Interviewer: The target is a VOC family protein from Enterococcus gallinarum: MEVVEYLSDTFDFGICSPKQEWINEIIDSRKPGSLQHIAFKAESREAVDAIYPKIKALGVKILHGKPMEYKERIAPNYYALFFETPEGLRFEIFHYA

The starting design is an 80-residue minibinder: MTDRYRFDFEAKRIDPDQDPDEAVTEDVTLEIIIDENGLYIEVDAEGADNYEIGGPTIRVPDLDLALAIVQKFLERYRAQ

Designer: Every structure and binding outcome here is computed, not measured.

Interviewer: What happens with L30V+L39V+R59K+V60L in the binder?

Designer: Computed binding goes down, so the starting design remains the baseline, the best so far. Binder Leu30 rests against target Phe11 and Phe13, and binder Leu39 against target Ile38 and Leu89. Shortening both may leave hydrophobic gaps, but the variant has no reliable placement on the target, and no single edit can be blamed.

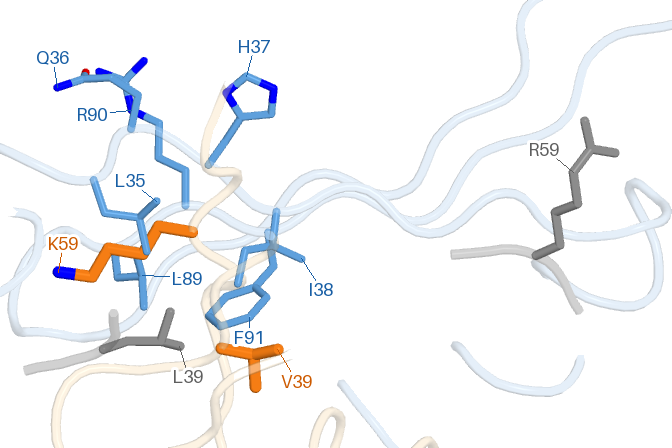
L39V and R59K laid onto the earlier pose, with target Ile38 and Leu89; old side chains are gray, new ones orange and target residues blue. In every panel, a dashed line is a polar contact in that particular model; the text follows the consensus of the predictions, so the two can differ.

Interviewer: How does G54L+Y77Q fare?

Designer: It comes out ahead in the prediction and becomes the baseline. In the binder's fourth strand, Leu54 keeps glycine's backbone hydrogen bond to target Gly14 and adds packing against target Val3, Gly14 and Cys16. Binder Gln77 touches target Glu87 as the tyrosine does, and binder Asp64 gains a salt bridge to target Lys54. Filling space beside the strand plausibly helps, though the edits are not separated.

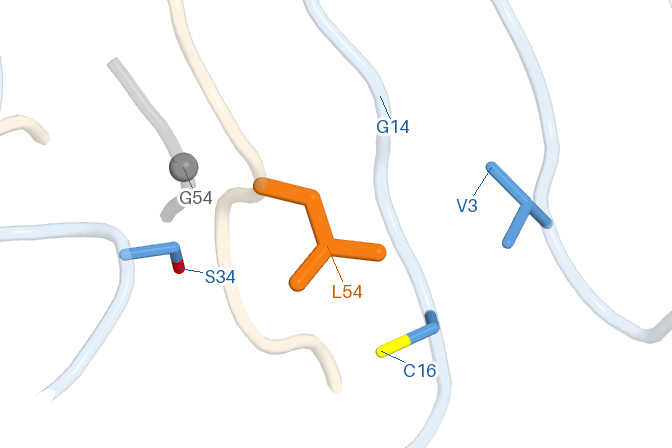
G54L with target Val3, Gly14 and Cys16.

Interviewer: And A66I+L67I, in the binder's helix?

Designer: That pair is expected to hurt and is dropped. Binder Ala66 sits against target Phe40, and binder Leu67 against target Ile51 and Lys54. Isoleucine branches close to the backbone and may fit this helix face poorly, but there is no dependable model of the complex to check.

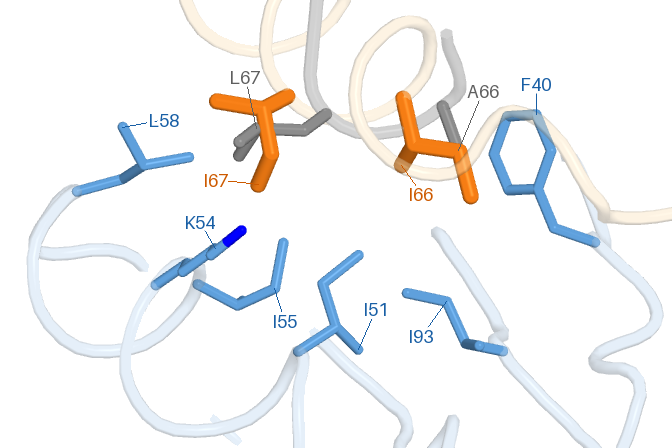
A66I and L67I with target Phe40, Ile51 and Lys54.

Interviewer: What about F7Y+I58M?

Designer: The design is predicted to bind more weakly, so the baseline stands. Both original residues touch target Phe11, and binder Ile58 also meets target Phe40 while pairing its backbone with target Ala39 and Lys41. The variant's position is uncertain, leaving open whether the added hydroxyl, the methionine or their combination is responsible.

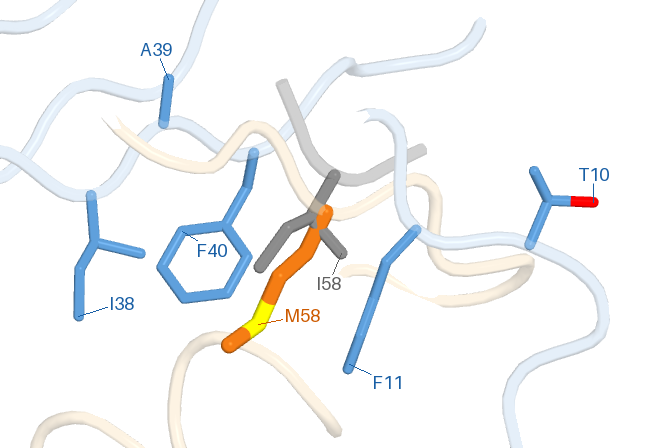
I58M with target Phe11, Ala39 and Phe40.

Interviewer: What does V43A+Y51A+I53V+R59S do?

Designer: It falls behind in the prediction and is set aside. In the baseline, binder Val43 covers target Phe13, binder Tyr51 meets target Ile15 and Cys16, and binder Arg59 lies against target Thr10 and Lys41. Every edit shrinks a side chain, so lost packing is a reasonable guess, though no trustworthy pose emerges.

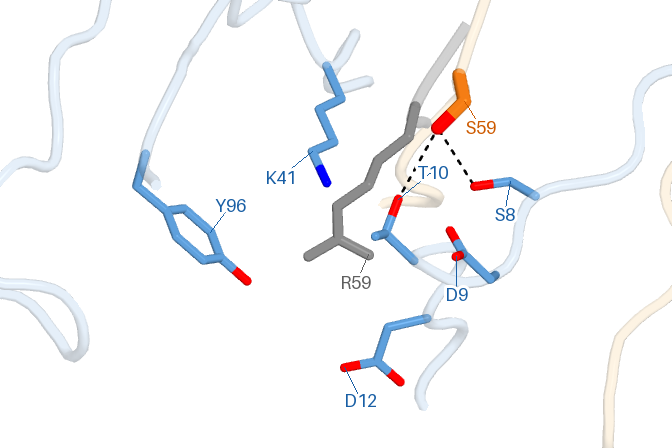
R59S with target Thr10 and Lys41.

Interviewer: And I14K+L39N+E52S+V60H?

Designer: Computed binding drops, and none is kept. Binder positions 14 and 52 retain their backbone hydrogen bonds, but binder Lys14 loses the contact with target Leu7, and binder Asn39 the one with target Ile38. The salt bridge to target Lys54 also goes. Polar side chains probably cover these hydrophobic spots less well.

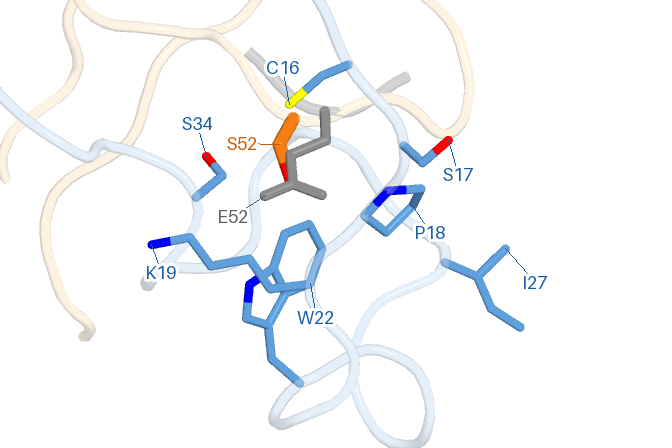
E52S with target Cys16, Trp22 and Ile27.

Interviewer: How about R13I+T57N?

Designer: The prediction is about level, so the baseline stays. Binder Ile13 still touches target Tyr6, but lacks arginine's hydrogen bond to it and its contact with target Val4. Binder Asn57 keeps the backbone bond to target Asp12 while losing touch with target Ala39. Contacts come and go elsewhere too, perhaps evening things out.

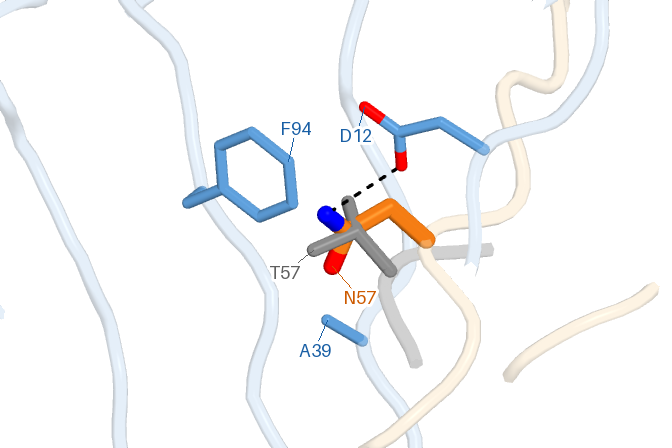
T57N with target Asp12, Ala39 and Phe94.

Interviewer: What comes of I53V+G55S+I58M+R59F?

Designer: Computed binding goes up, and all four enter the baseline. Binder Arg59 puts a positive charge near target Lys41; phenylalanine removes that likely repulsion and lies across target Asp9 through Asp12 as well as Lys41. Binder Val53 now meets target Phe13, while binder Ser55 and Met58 keep much the same contacts as their predecessors. R59F offers the clearest explanation, but the credit belongs to the group.

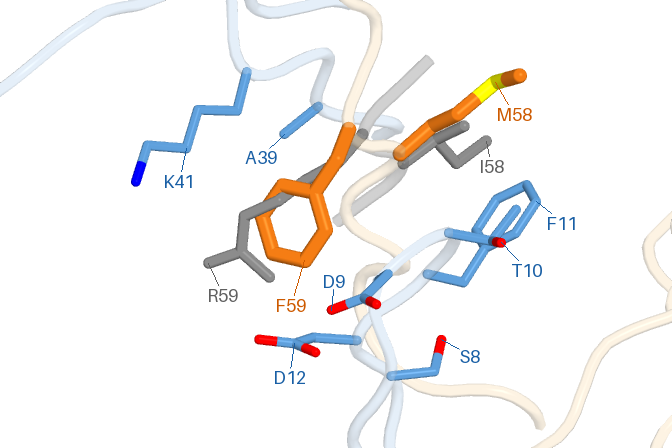
R59F and I58M with target Asp9, Thr10, Phe11, Asp12 and Lys41.

Interviewer: What about E52R+R78K?

Designer: This design comes out behind in the prediction and is dropped. Binder Arg52 keeps the backbone bond to target Cys16 and the contact with target Ile27, adding target Asp28. Binder Lys78, however, loses arginine's hydrogen bond to the backbone of target Leu58. That loss at the helix end may matter, though either edit could be responsible.

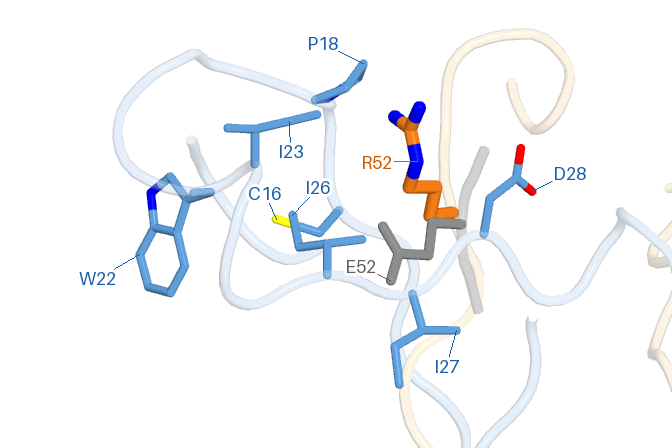
E52R with target Cys16, Ile27 and Asp28.

Interviewer: And V70I+Q77M?

Designer: Computed binding is essentially unchanged, and so neither is adopted. Binder Ile70 adds target Phe40 to valine's contacts with target Phe83 and Phe91, and binder Met77 meets target Glu87 as glutamine does. Valine seems to fill this aromatic patch well enough already.

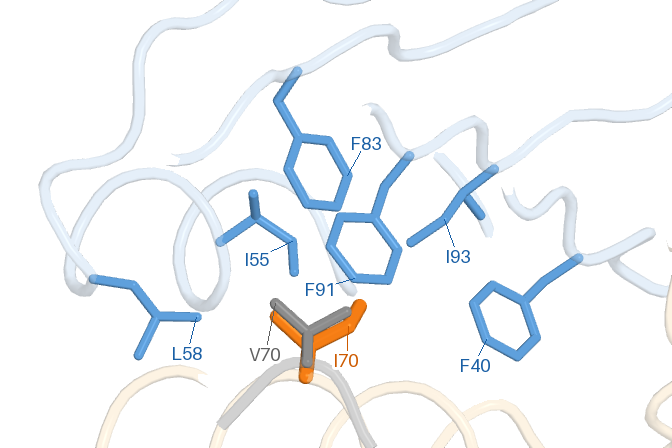
V70I with target Phe40, Phe83 and Phe91.

Interviewer: How does A11L+L74I turn out?

Designer: It is predicted to bind more weakly, so the baseline holds. Binder Leu11 reaches beyond target Tyr6 to Leu7, Ser8 and Phe13, but binder Phe7 and Phe9 lose contacts, which suggests crowding. Binder Ile74 keeps target Leu58 while letting go of target Val60 and Thr85. One residue touching more need not improve the whole interface.

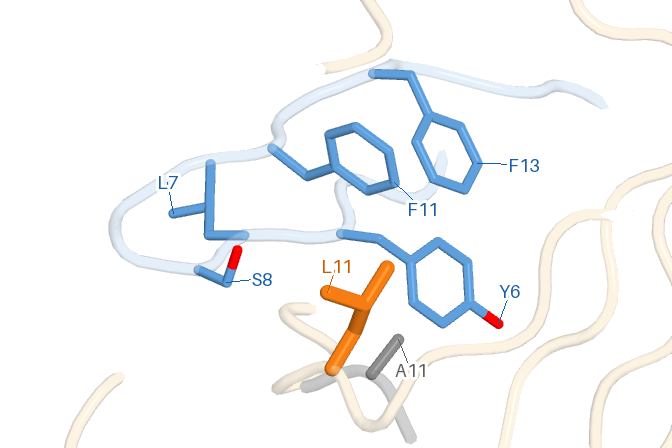
A11L with target Tyr6, Leu7, Ser8 and Phe13.

Interviewer: What happens with E52V+L54D?

Designer: The prediction is roughly a tie, and the baseline stays. Binder Val52 trades target Ile27 for Pro18 and Trp22. Binder Asp54 gives up leucine's packing against target Val3 and Cys16 but keeps the backbone bond to target Gly14. Either that packing is dispensable or the valine makes up for it.

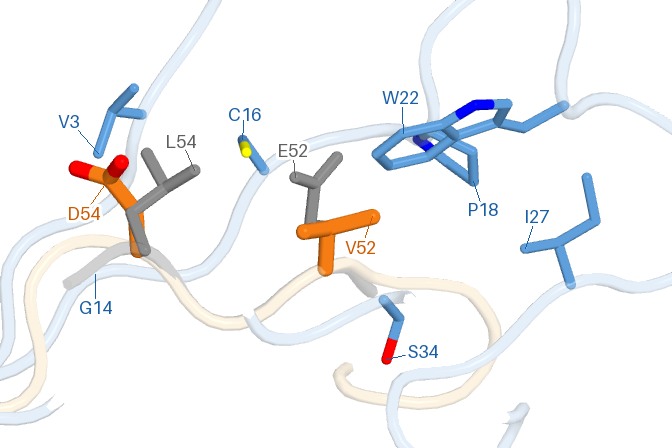
E52V and L54D with target Val3, Gly14, Pro18 and Trp22.

Interviewer: And P56D+L63D?

Designer: Computed binding goes down sharply, and both are discarded. Binder Leu63 nestles among target Ala42, Ala47, Ile51 and Ile93, while binder Pro56 touches target Leu35 and bonds to the backbone of target Ala39. Burying negative charges in such nonpolar surroundings is probably costly, because they must shed water. This remains an inference, since the variant cannot be placed with confidence.

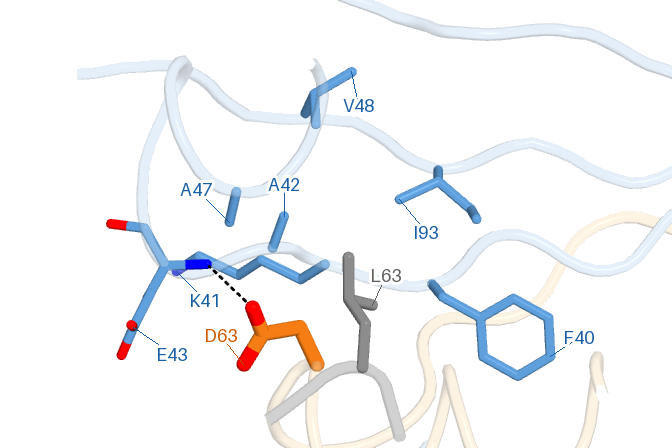
L63D with target Ala42, Ala47 and Ile93.

Interviewer: What does L39M+Y51S do?

Designer: It is expected to make little difference and is not kept. Binder Met39 loses target Ile38 but gains target Leu35 and Phe91, with a backbone bond to that leucine. Binder Ser51 still touches target Ile15, hinting that the tyrosine ring is not essential, although the methionine could be compensating.

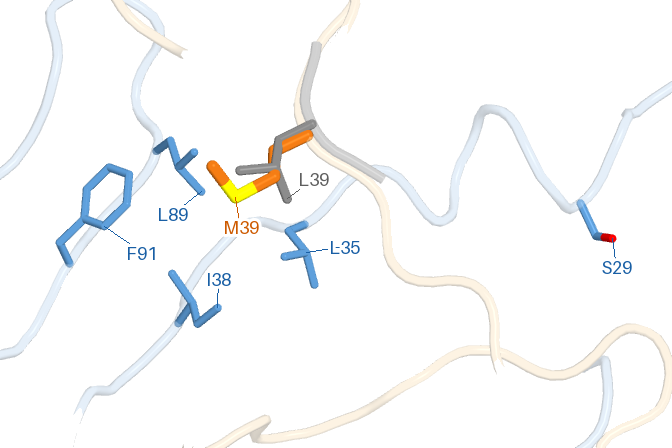
L39M with target Leu35, Ile38, Leu89 and Phe91.

Interviewer: How about S55G+M58I?

Designer: Restoring these two starting residues is expected to hurt, so Ser55 and Met58 stay in the binder. Either residue at binder position 58 meets target Phe11 and Phe40, and either at 55 only grazes the target. The contacts do not explain the drop, but it suggests that serine, methionine or both contribute alongside binder Phe59.

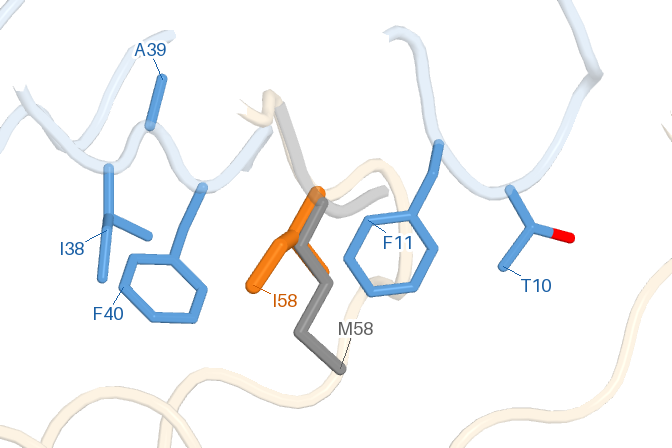
M58I with target Phe11, Ala39 and Phe40.

Interviewer: What comes of E52M+P56L?

Designer: The design is predicted to bind more tightly and becomes the baseline. Binder Met52 leaves target Ile27 for Trp22 and Ser34. Binder Leu56 meets target Phe11 and adds a backbone bond to target His37, which makes chemical sense because leucine has the amide hydrogen that proline lacks. Binder Leu54 and Ser55 also gain backbone bonds, to target Gln36 and Gly14 respectively. Better strand pairing probably contributes, though neither edit is isolated.

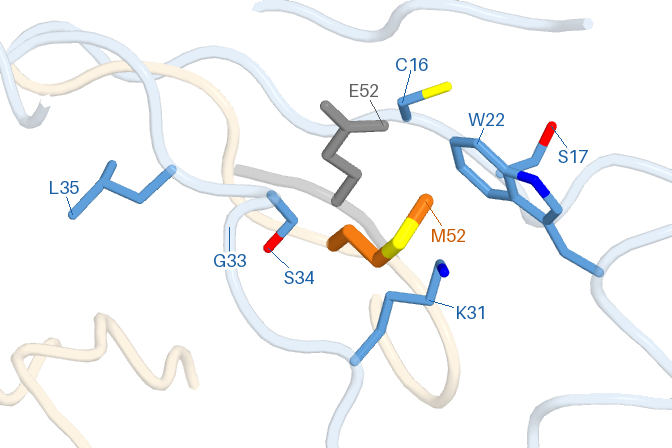
E52M with target Cys16, Trp22 and Ser34.

Interviewer: And F7Y+Y51A?

Designer: It comes out far behind in the prediction and is dropped. Binder Tyr7 still touches target Phe11. Binder Ala51 keeps target Ile15 but loses target Cys16 and Ser17, and binder Phe73 loses target Phe91. A hydroxyl in a hydrophobic contact could be costly, as could the lost packing, but the contacts alone do not account for so large a fall.

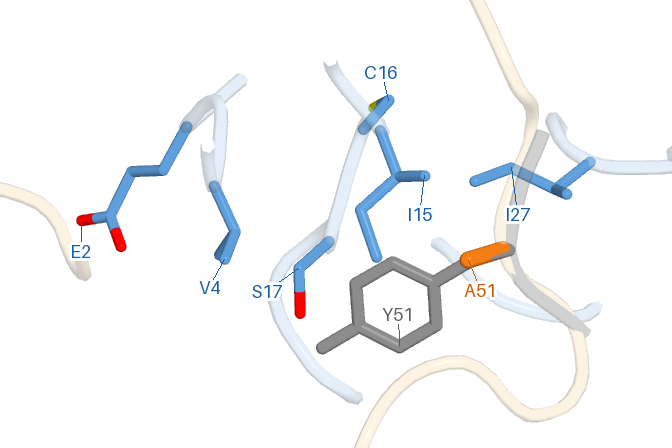
Y51A with target Ile15, Cys16 and Ser17.

Interviewer: What about Y51A+M52R?

Designer: Computed binding rises, making this the baseline. Binder Ala51 again touches only target Ile15. Binder Arg52 keeps methionine's contacts and adds a salt bridge to target Glu25 and a hydrogen bond to target Ser34. Its long stem can lie along target Trp22 while its charged tip finds polar partners, which likely explains the gain. In the earlier E52R+R78K design, the arginine meets target Ile27 and Asp28 instead, so context seems to matter.

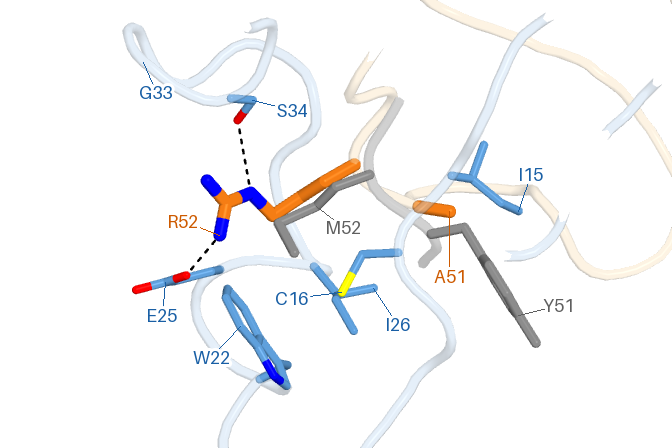
M52R and Y51A with target Ile15, Trp22, Glu25 and Ser34.

Interviewer: How does F7Y+Y40R fare?

Designer: Weaker binding is predicted, and the baseline stands. Binder Tyr7 stays against target Phe11, but binder Arg40 loses tyrosine's contact with target Arg30, perhaps through charge repulsion. Binder Leu39 also loses target Leu89 and Phe91. Every design containing F7Y falls behind, which casts suspicion on the hydroxyl, although that edit never appears alone.

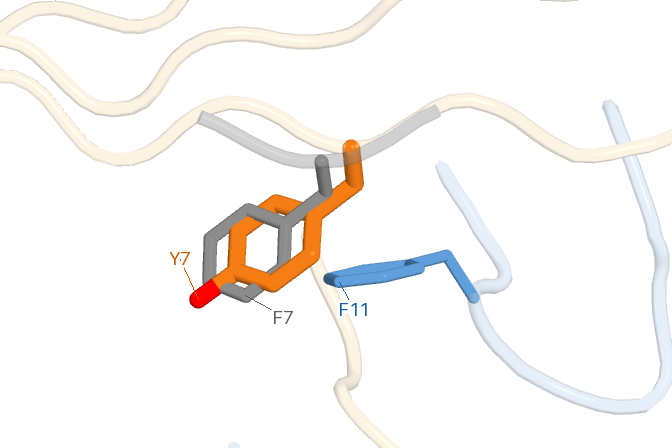
F7Y with target Phe11.

Interviewer: Which design is best overall?

Designer: The one produced by Y51A+M52R, which comes out far ahead of the start in the prediction, with a confidently modelled interface. Relative to the start, it carries Y51A+E52R+I53V+G54L+G55S+P56L+I58M+R59F+Y77Q.

Its sequence is: MTDRYRFDFEAKRIDPDQDPDEAVTEDVTLEIIIDENGLYIEVDAEGADNARVLSLTMFVPDLDLALAIVQKFLERQRAQ

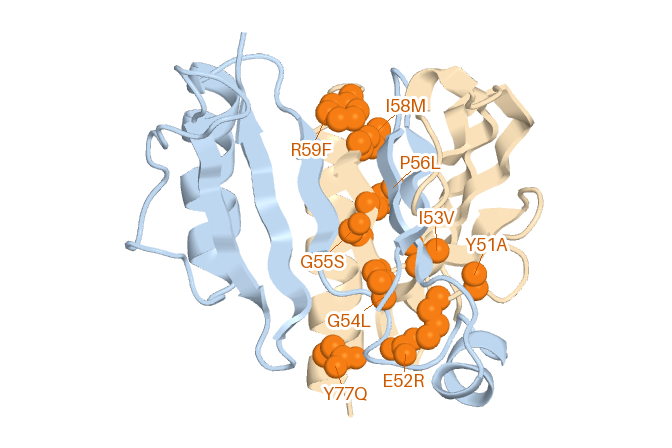
The whole final complex, with the target pale blue, the binder pale orange and side chains that differ from the start as orange spheres.

Interviewer: So what does this target want from a binder?

Designer: The predictions favor backbone pairing supported by hydrophobic side chains. Binder positions 52 to 59 carry most of the retained edits and bond to two target stretches, Thr10 to Cys16 and Gln36 to Lys41. The favored combination has a nonpolar residue able to donate a backbone hydrogen bond at 56, serine at 55 with methionine at 58, and an uncharged aromatic at 59. In that setting, arginine at 52 can reach target Glu25, and position 51 can be small.

The binder's first strand pairs with target Glu5 and Leu7, while binder Phe7, Phe9, Leu30 and Val43 cover the aromatic patch of target Phe11 and Phe13. Binder positions 14 and 39 appear to prefer sizeable nonpolar side chains. On the binder's helix, Leu63, Val70, Phe73 and Leu74 form the hydrophobic face, and Arg78 bonds to the target's backbone.

Since the edits come in groups, the cautions are inferences. The predictions argue against aspartate at binder positions 56 and 63, tyrosine at 7, extra bulk at 11 and 66, isoleucine replacing leucine at 67 and 74, and positive charges beside target Arg30 or Lys41.